Designing a nanobody against a Sphingomonas DUF3806 protein

A tyrosine stands out on one helix of this target, a DUF3806 domain-containing protein from Sphingomonas, at a site that mixes hydrophobic and acidic side chains. The binder is a nanobody of 113 residues. Every structure here, and every gain, loss or tie, is a computed estimate rather than a measurement.

Target sequence: MTIGGLMDSLDIQAQADEFVAYHQDVADVALDYSAASIAHVDALLATLHQQRTDPADVGDLVVGVASYVGEVIRRTLGGVWIDNGDAAASGSIFNPGMRVGSASIRPVDQVCKCIRNGAEDSLSAWYAALAQGAGERAEPSA

Starting binder: DVQLVESGGGLVQPGGSLRLSCAASESIASIFMLAWYRQGPGEQRELVAVIVGNRRTAYADSVKGRFTISRDNAKNMVYLLMSNLRPEDTAVYYCNRLNRGPWGQGTQVTVSS

In silico complex, binder last:
């Protein structure tokens, strides 16, 4: 049995780049990896929430959005991808983990929460909380 | 809600080739990632190939260099071109978006001398 091996070989950064390119092509949404761009992704997830979408039915979008927002976090907050998310262990096809300061996060899980719960679990609010924590605990140097 | 129907399987000799097809009931342009999976006798279903967006592909090590995934959004089709087939490739092949949604019936590929 080959558990998660194919997804282990996928370059998360390249997945995010393709998400940007594909959504420029099909939805005319410009994504520039800025913190502000998370609002555009939140708008996409809000639509899925309003449609009462089960995250399990849109796993491709969940992974794509998670790759994108994870890259925003990596680029703007200094986060590090720490695993590739074993599908068997995580109960999903692809659920890589990140470390951001002292926090360990799984962007796929947060995207699913946003789709299920809507604005109360928005990615923008989540990013802001991570940014606050990362700034406070990022470096103990004087 | 998009239904995906696999076809193109069959009996083939080792070293042979097949092209599997996956027809969608509606547009696949909104589907960011499409994948082929397979399940051999007594085995768990495994991810074999994925296409991300229009251009990026990845393959399980066991099929890399022999299999090619592609998509045609205008025709609502996903394909798996399989070449240099081996007995170990014998399986039911399934097409799905990259998630744990409903599975089709699949298409049987049997590689036997």
């Amino acid at each position: 049995m080959t558990i998660g091996g194919l997804m282990d070989s996928l370059d998360i950064q390249a997945q995010a780049d393709e998400f940007v390119a594909y959504h420029q092509d099909v939805a005319d949404v410009a994504l520039d990896y800025s913190a502000a761009s998370i609002a555009h992704v939140d708008a996409l997830l809000a639509t899925l929430h309003q449609q009462r979408t089960d995250p399990a039915d849109v796993g491709d979008l969940v992974v794509g959005v998670a790759s994108y927002v994870g890259e925003v976090i990596r680029r703007t907050l200094g986060g590090v991808w720490i695993d590739n998310g074993d599908a068997a262990a995580s109960g999903s096809i692809f659920n890589p983990g990140m470390r951001v300061g002292s926090a360990s996060i799984r962007p796929v899980d947060q995207v699913c929460k946003c789709i299920r719960n809507g604005a109360e679990d928005s990615l923008s609010a989540w990013y802001a909380a991570l940014a606050q924590g990362a700034g406070e605990r990022a470096e103990p140097s004087a | 809600d998009v239904q995906l129907v696999e076809s193109g399987g069959g009996l083939v000799q080792p070293g042979g080739s097949l092209r599997l097809s996956c027809a969608a009931s509606e547009s696949i342009a909104s589907i960011f990632m499409l994948a082929w999976y397979r399940q051999g006798p007594g085995e768990q279903r495994e991810l074999v190939a994925v296409i991300v967006g229009n251009r990026r592909t990845a393959y399980a090590d066991s099929v890399k260099g022999r299999f090619t995934i592609s998509r045609d959004n205008a025709k609502n089709m996903v394909y798996l071109l399989m070449s240099n087939l081996r007995p170990e490739d014998t399986a039911v092949y399934y097409c799905n978006r990259l998630n744990r949604g409903p599975w089709g019936q699949g298409t049987q590929v049997t590689v036997s001398s």

Numbering is sequential along each chain, with no antibody scheme. The tyrosine, Y22, hydrogen-bonds to binder R71 and N73 and to the backbone of binder A29. Nearby, target E18 meets CDR2, target D60 meets CDR1 and CDR3, and target L6 lies against binder L47, V50 and A58. Each design is made from the best design so far and compared with it.

What does V52R do in CDR2, where the valine rests against target E18? The design scores far below the start and is dropped. It has no reliable modelled position on the target. Arginine could pair with glutamate, but it may be too long for this spot.

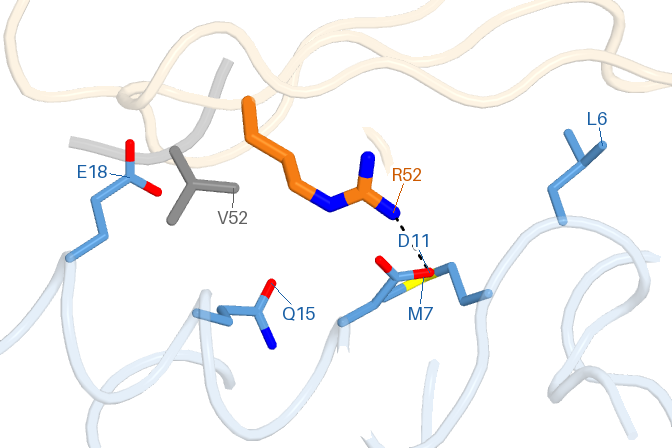
V52R near target Q15 and E18, with the old side chain gray, the new one orange and target residues blue. The close-ups each come from a single predicted structure, whose polar contacts are dashed; a bond that most other predictions lack is treated as absent in the text.

How does A29W+F32K+A58H fare? A29 bonds to target Y22, and A58 touches target L6 and L10. F32, in CDR1, nestles among target E18, F19, Y22, D60 and G64, its backbone bonding to D60. Predicted affinity is far lower, and the edits are discarded. The binding pose becomes uncertain. Added bulk or the lost ring could be responsible, but the edits cannot be separated.

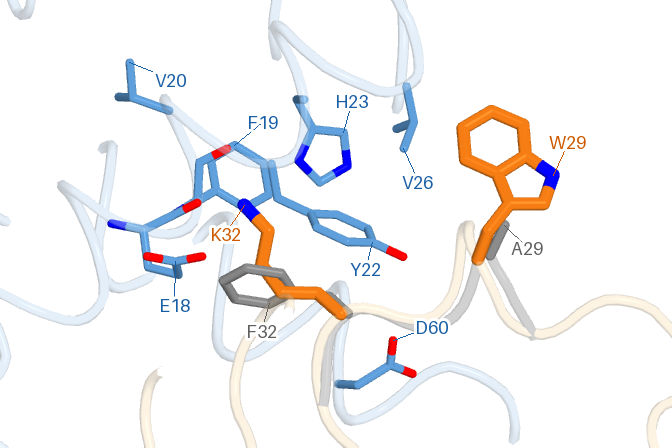
F32K and A29W, overlaid on the earlier pose, near target F19, Y22 and D60.

What about R56L, at a CDR2 arginine that lies against target A14 and E18? This scores above the start and becomes the best design so far. Leucine contacts target L10, A14 and Q15, while the backbones of binder M33 and R55 gain hydrogen bonds to target D60 and E18, respectively. A nonpolar side chain probably suits the patch around L10 and A14 better than a charged one.

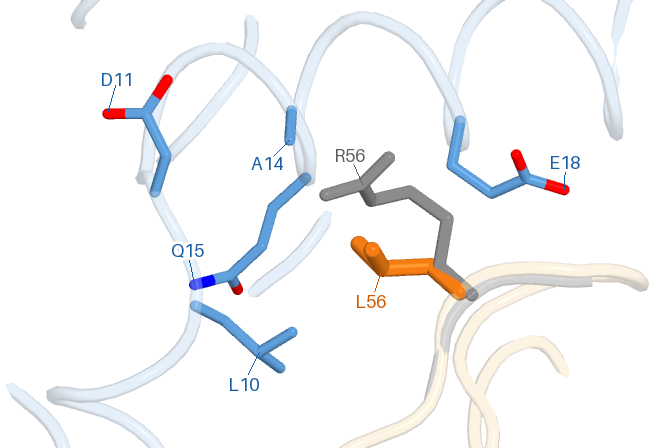
R56L beside target L10, A14, Q15 and E18.

In CDR3, R97 forms a salt bridge with target D60. What follows from R97E? Predicted affinity is much lower, so arginine stays. The variant cannot be placed with confidence, probably because it trades an attraction for repulsion from target D57 and D60.

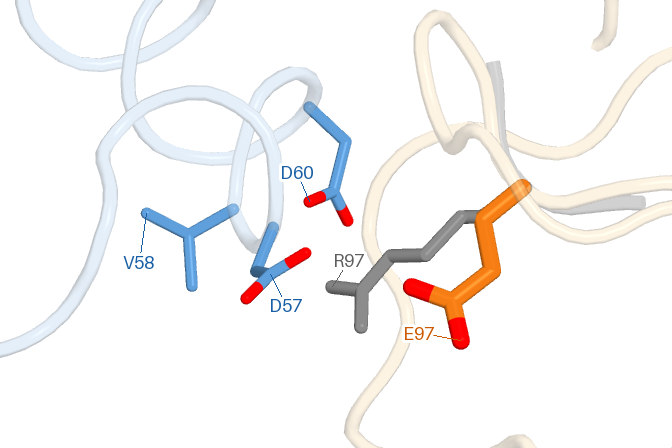
R97E with target D57, V58 and D60.

How does V52H+N99T compare, given that V52 touches target E18 and N99, in CDR3, touches target G59? It scores well below the best design so far, and neither edit is kept. H52 reaches target L10 and hydrogen-bonds to Q15, and T99 bonds to the backbone of target A56. However, the backbone bonds from binder M33 and R55 vanish, as does the contact of binder L98 with target M7. The new contacts seem to cost more than they bring.

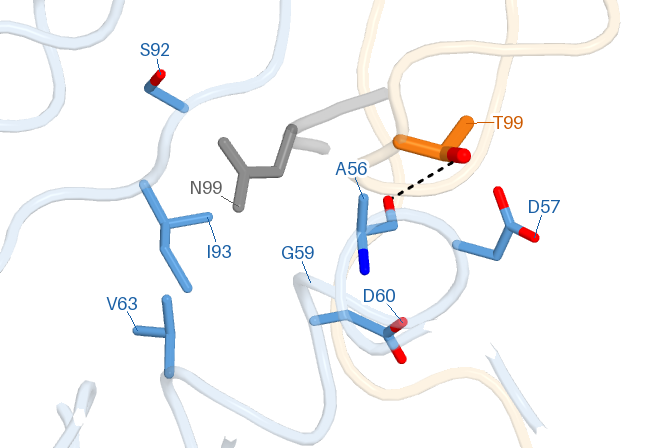
N99T near target A56, D57 and G59.

What happens with R97N+L98N, where R97 pairs with target D60 and L98 touches target I3 and M7? Predicted affinity is far lower, and the pair is set aside. No dependable pose emerges. The edits remove both a positive charge and a hydrophobic contact, and either loss could matter.

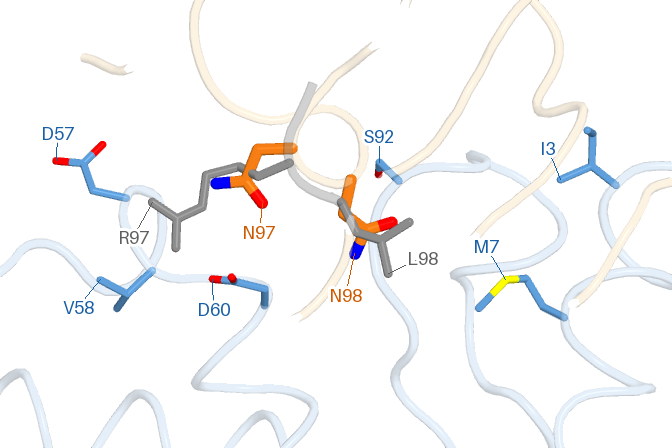
R97N and L98N with target I3, M7 and D60.

And R97W, which puts a large ring in place of the arginine paired with target D60? The design scores far below the best design so far, so R97 remains. Tryptophan only grazes target D57. Bulk apparently cannot stand in for the salt bridge.

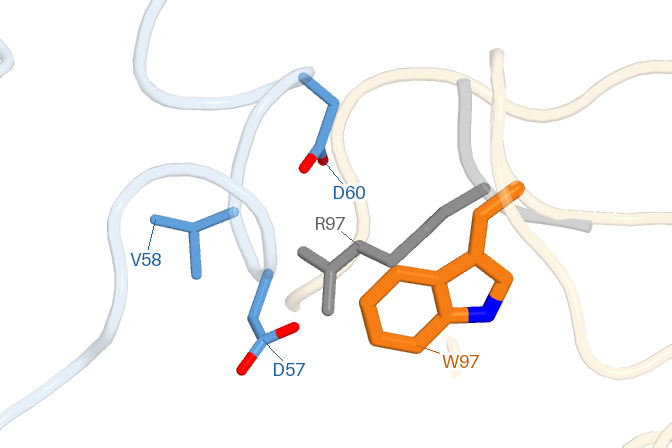
R97W near target D57 and D60.

Where does F32N+N99F lead? F32 sits among target E18, F19, Y22, H23, D60 and G64, while N99 touches target G59. Predicted affinity is much lower, and both edits are dropped. With the pose unresolved, this design alone cannot say whether removing one ring or adding the other does the harm.

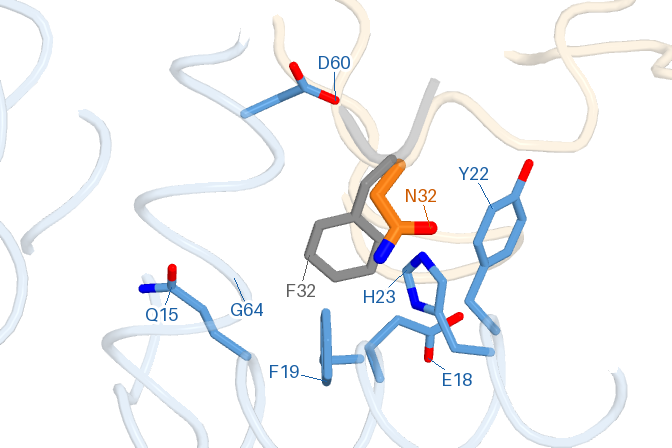
F32N, overlaid on the earlier pose, among target F19, Y22, H23 and G64.

What comes of Y59F+N99A, where binder Y59 only brushes target L6 and N99 touches target G59? The pair scores above the best design so far, and both edits join R56L. F59 still hardly meets L6, while A99 contacts target D57. Binder L98 and R100 gain backbone-to-backbone hydrogen bonds with target G59 and A56, respectively, though binder M33 loses its bond to D60. Alanine may let CDR3 settle closer, but neither edit is tested alone.

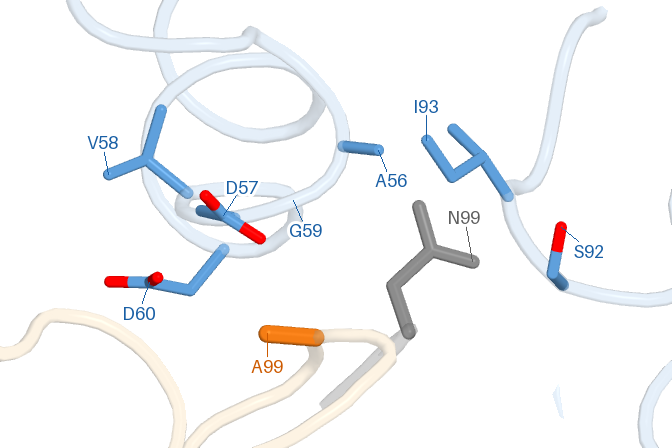
N99A beside target A56, D57 and G59.

What does F32N do by itself, replacing the ring that lies among target E18, F19, Y22, H23 and G64? Predicted affinity is far lower, and F32 is retained. The pose is again unreliable, so this edit could suffice to explain the result of F32N+N99F. A small amide probably cannot fill the space the ring occupies.

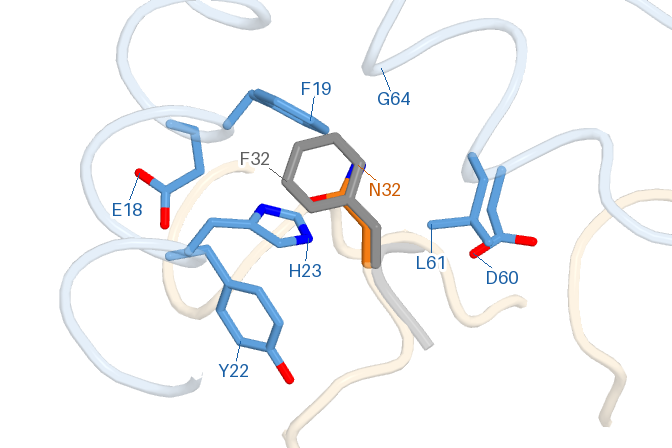
F32N, overlaid on the earlier pose, with target E18, F19, Y22 and H23.

How does N54S+L56N turn out in CDR2? N54 touches target Y22 and bonds through its backbone to E18, and L56 covers target L10, A14 and Q15. The design scores far below the best design so far and is discarded. S54 keeps the backbone bond but loses Y22, N56 scarcely reaches A14, and binder R55 loses its bond to E18. Lost packing at both positions is a likely cause.

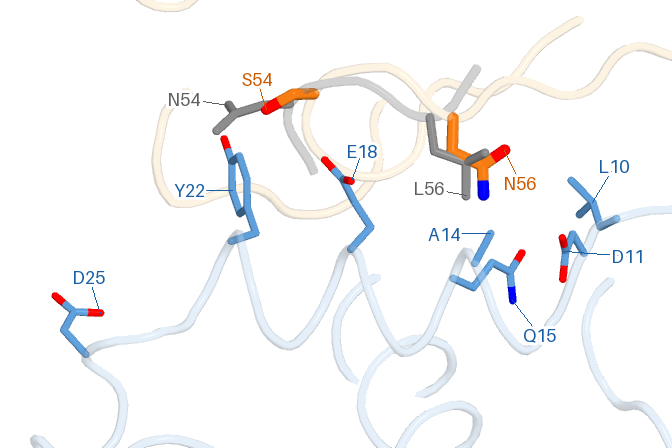
N54S and L56N near target A14, E18 and Y22.

What is the effect of F32I+A99G, with F32 set against target F19 and Y22 and A99 against target D57? Predicted affinity is much lower, so neither edit stays. The binder's placement is uncertain. Isoleucine may be a poor match for a flat ring, or glycine may loosen CDR3.

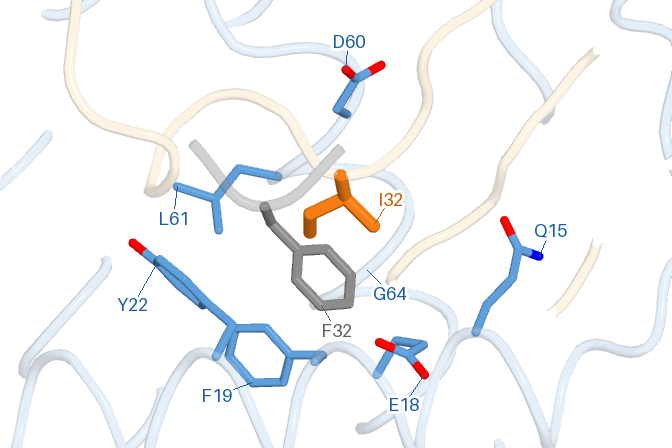
F32I among target E18, F19, Y22 and G64.

What about V52A+L56V+L98I, all nonpolar swaps? V52 touches target E18, L56 touches target L10, A14 and Q15, and L98 meets target M7, G59 and D60. This scores below the best design so far and is not kept. A52 makes only faint contact with E18, V56 touches E18 in place of leucine's partners, and I98 retains only G59. Reach and shape seem to matter as well as hydrophobicity, though each edit's share is unknown.

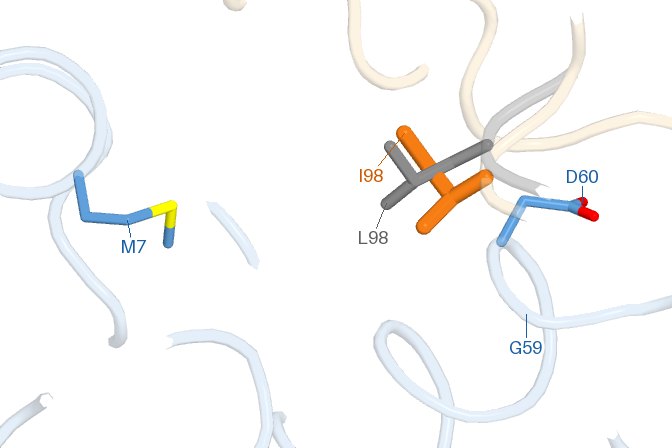
L98I with target M7, G59 and D60.

How does F32H+G53A fare? F32 lies against target F19, Y22 and their neighbours, while G53, in CDR2, just skims target E18 and Y22. Predicted affinity is far lower, and the pair is dropped. No trustworthy pose is found. Histidine may be too polar a ring, or alanine may strain the loop.

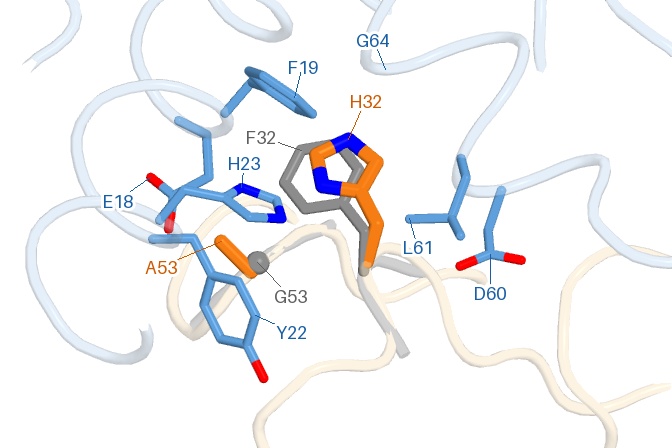
F32H and G53A, overlaid on the earlier pose, near target E18, F19 and Y22.

What results from I31V+R55S+L98Y? I31 lightly touches target Y22 and D60, R55 bonds through its backbone to target E18, and L98 contacts target M7, G59 and D60. The design scores above the best design so far, and all three edits are kept. V31 remains peripheral and S55 preserves the backbone bond. Y98 adds target V63 and a hydrogen bond to the backbone of target F94. Binder F32 regains packing against D60, while binder A99 loses target D57 and R100 loses its bond to target A56. Tyrosine's reach and hydroxyl plausibly explain the gain, but the edit is not isolated.

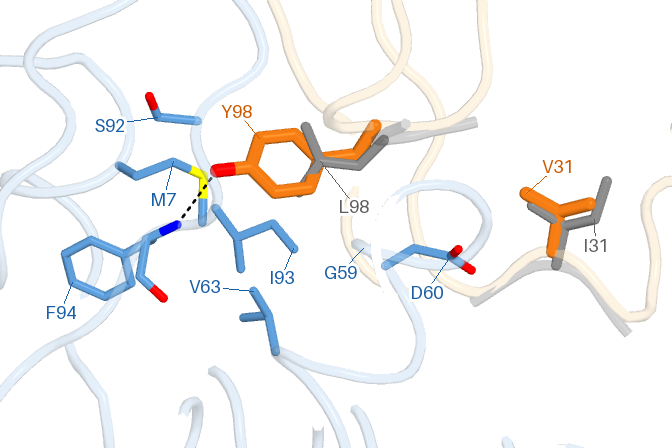
L98Y and I31V with target M7, D60, V63 and F94.

This is the best design overall, carrying I31V+R55S+R56L+Y59F+L98Y+N99A. It scores far above the start, and its interface is confidently predicted.

Final binder: DVQLVESGGGLVQPGGSLRLSCAASESIASVFMLAWYRQGPGEQRELVAVIVGNSLTAFADSVKGRFTISRDNAKNMVYLLMSNLRPEDTAVYYCNRYARGPWGQGTQVTVSS

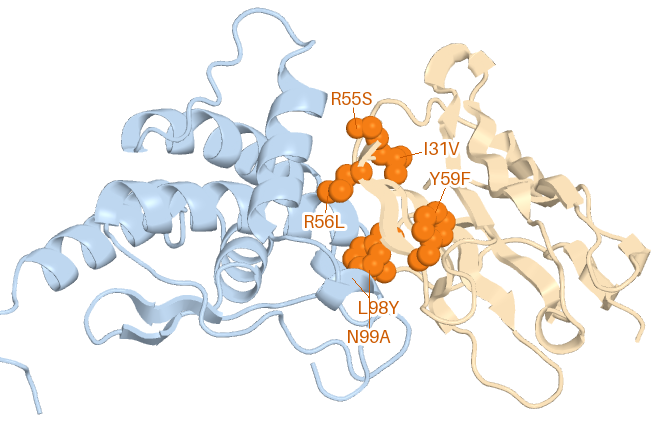
The whole final complex, target pale blue and binder pale orange, with side chains that differ from the start as orange spheres.

The predictions favor a binder with phenylalanine at 32, set against target F19 and Y22, and arginine at 97, paired with target D60. They favor leucine at 56 over target L10 and A14, and a compact valine at 52 beside target E18. With less certainty, since these edits come in groups, they favor tyrosine at 98 reaching target M7, V63 and F94, and alanine at 99. Around this core, the best model has nonpolar binder residues 47, 50 and 58 against target L6, backbone bonds from 54 and 55 to target E18, hydrogen bonds from 29, 71 and 73 to target Y22, and a salt bridge from R100 to target D57.

The predictions argue against replacing F32, removing or reversing the charge at 97, putting a large side chain at 52, or making 56 polar. Although the site is acidic, they favor positive charge only where it fits, as it does opposite target D60.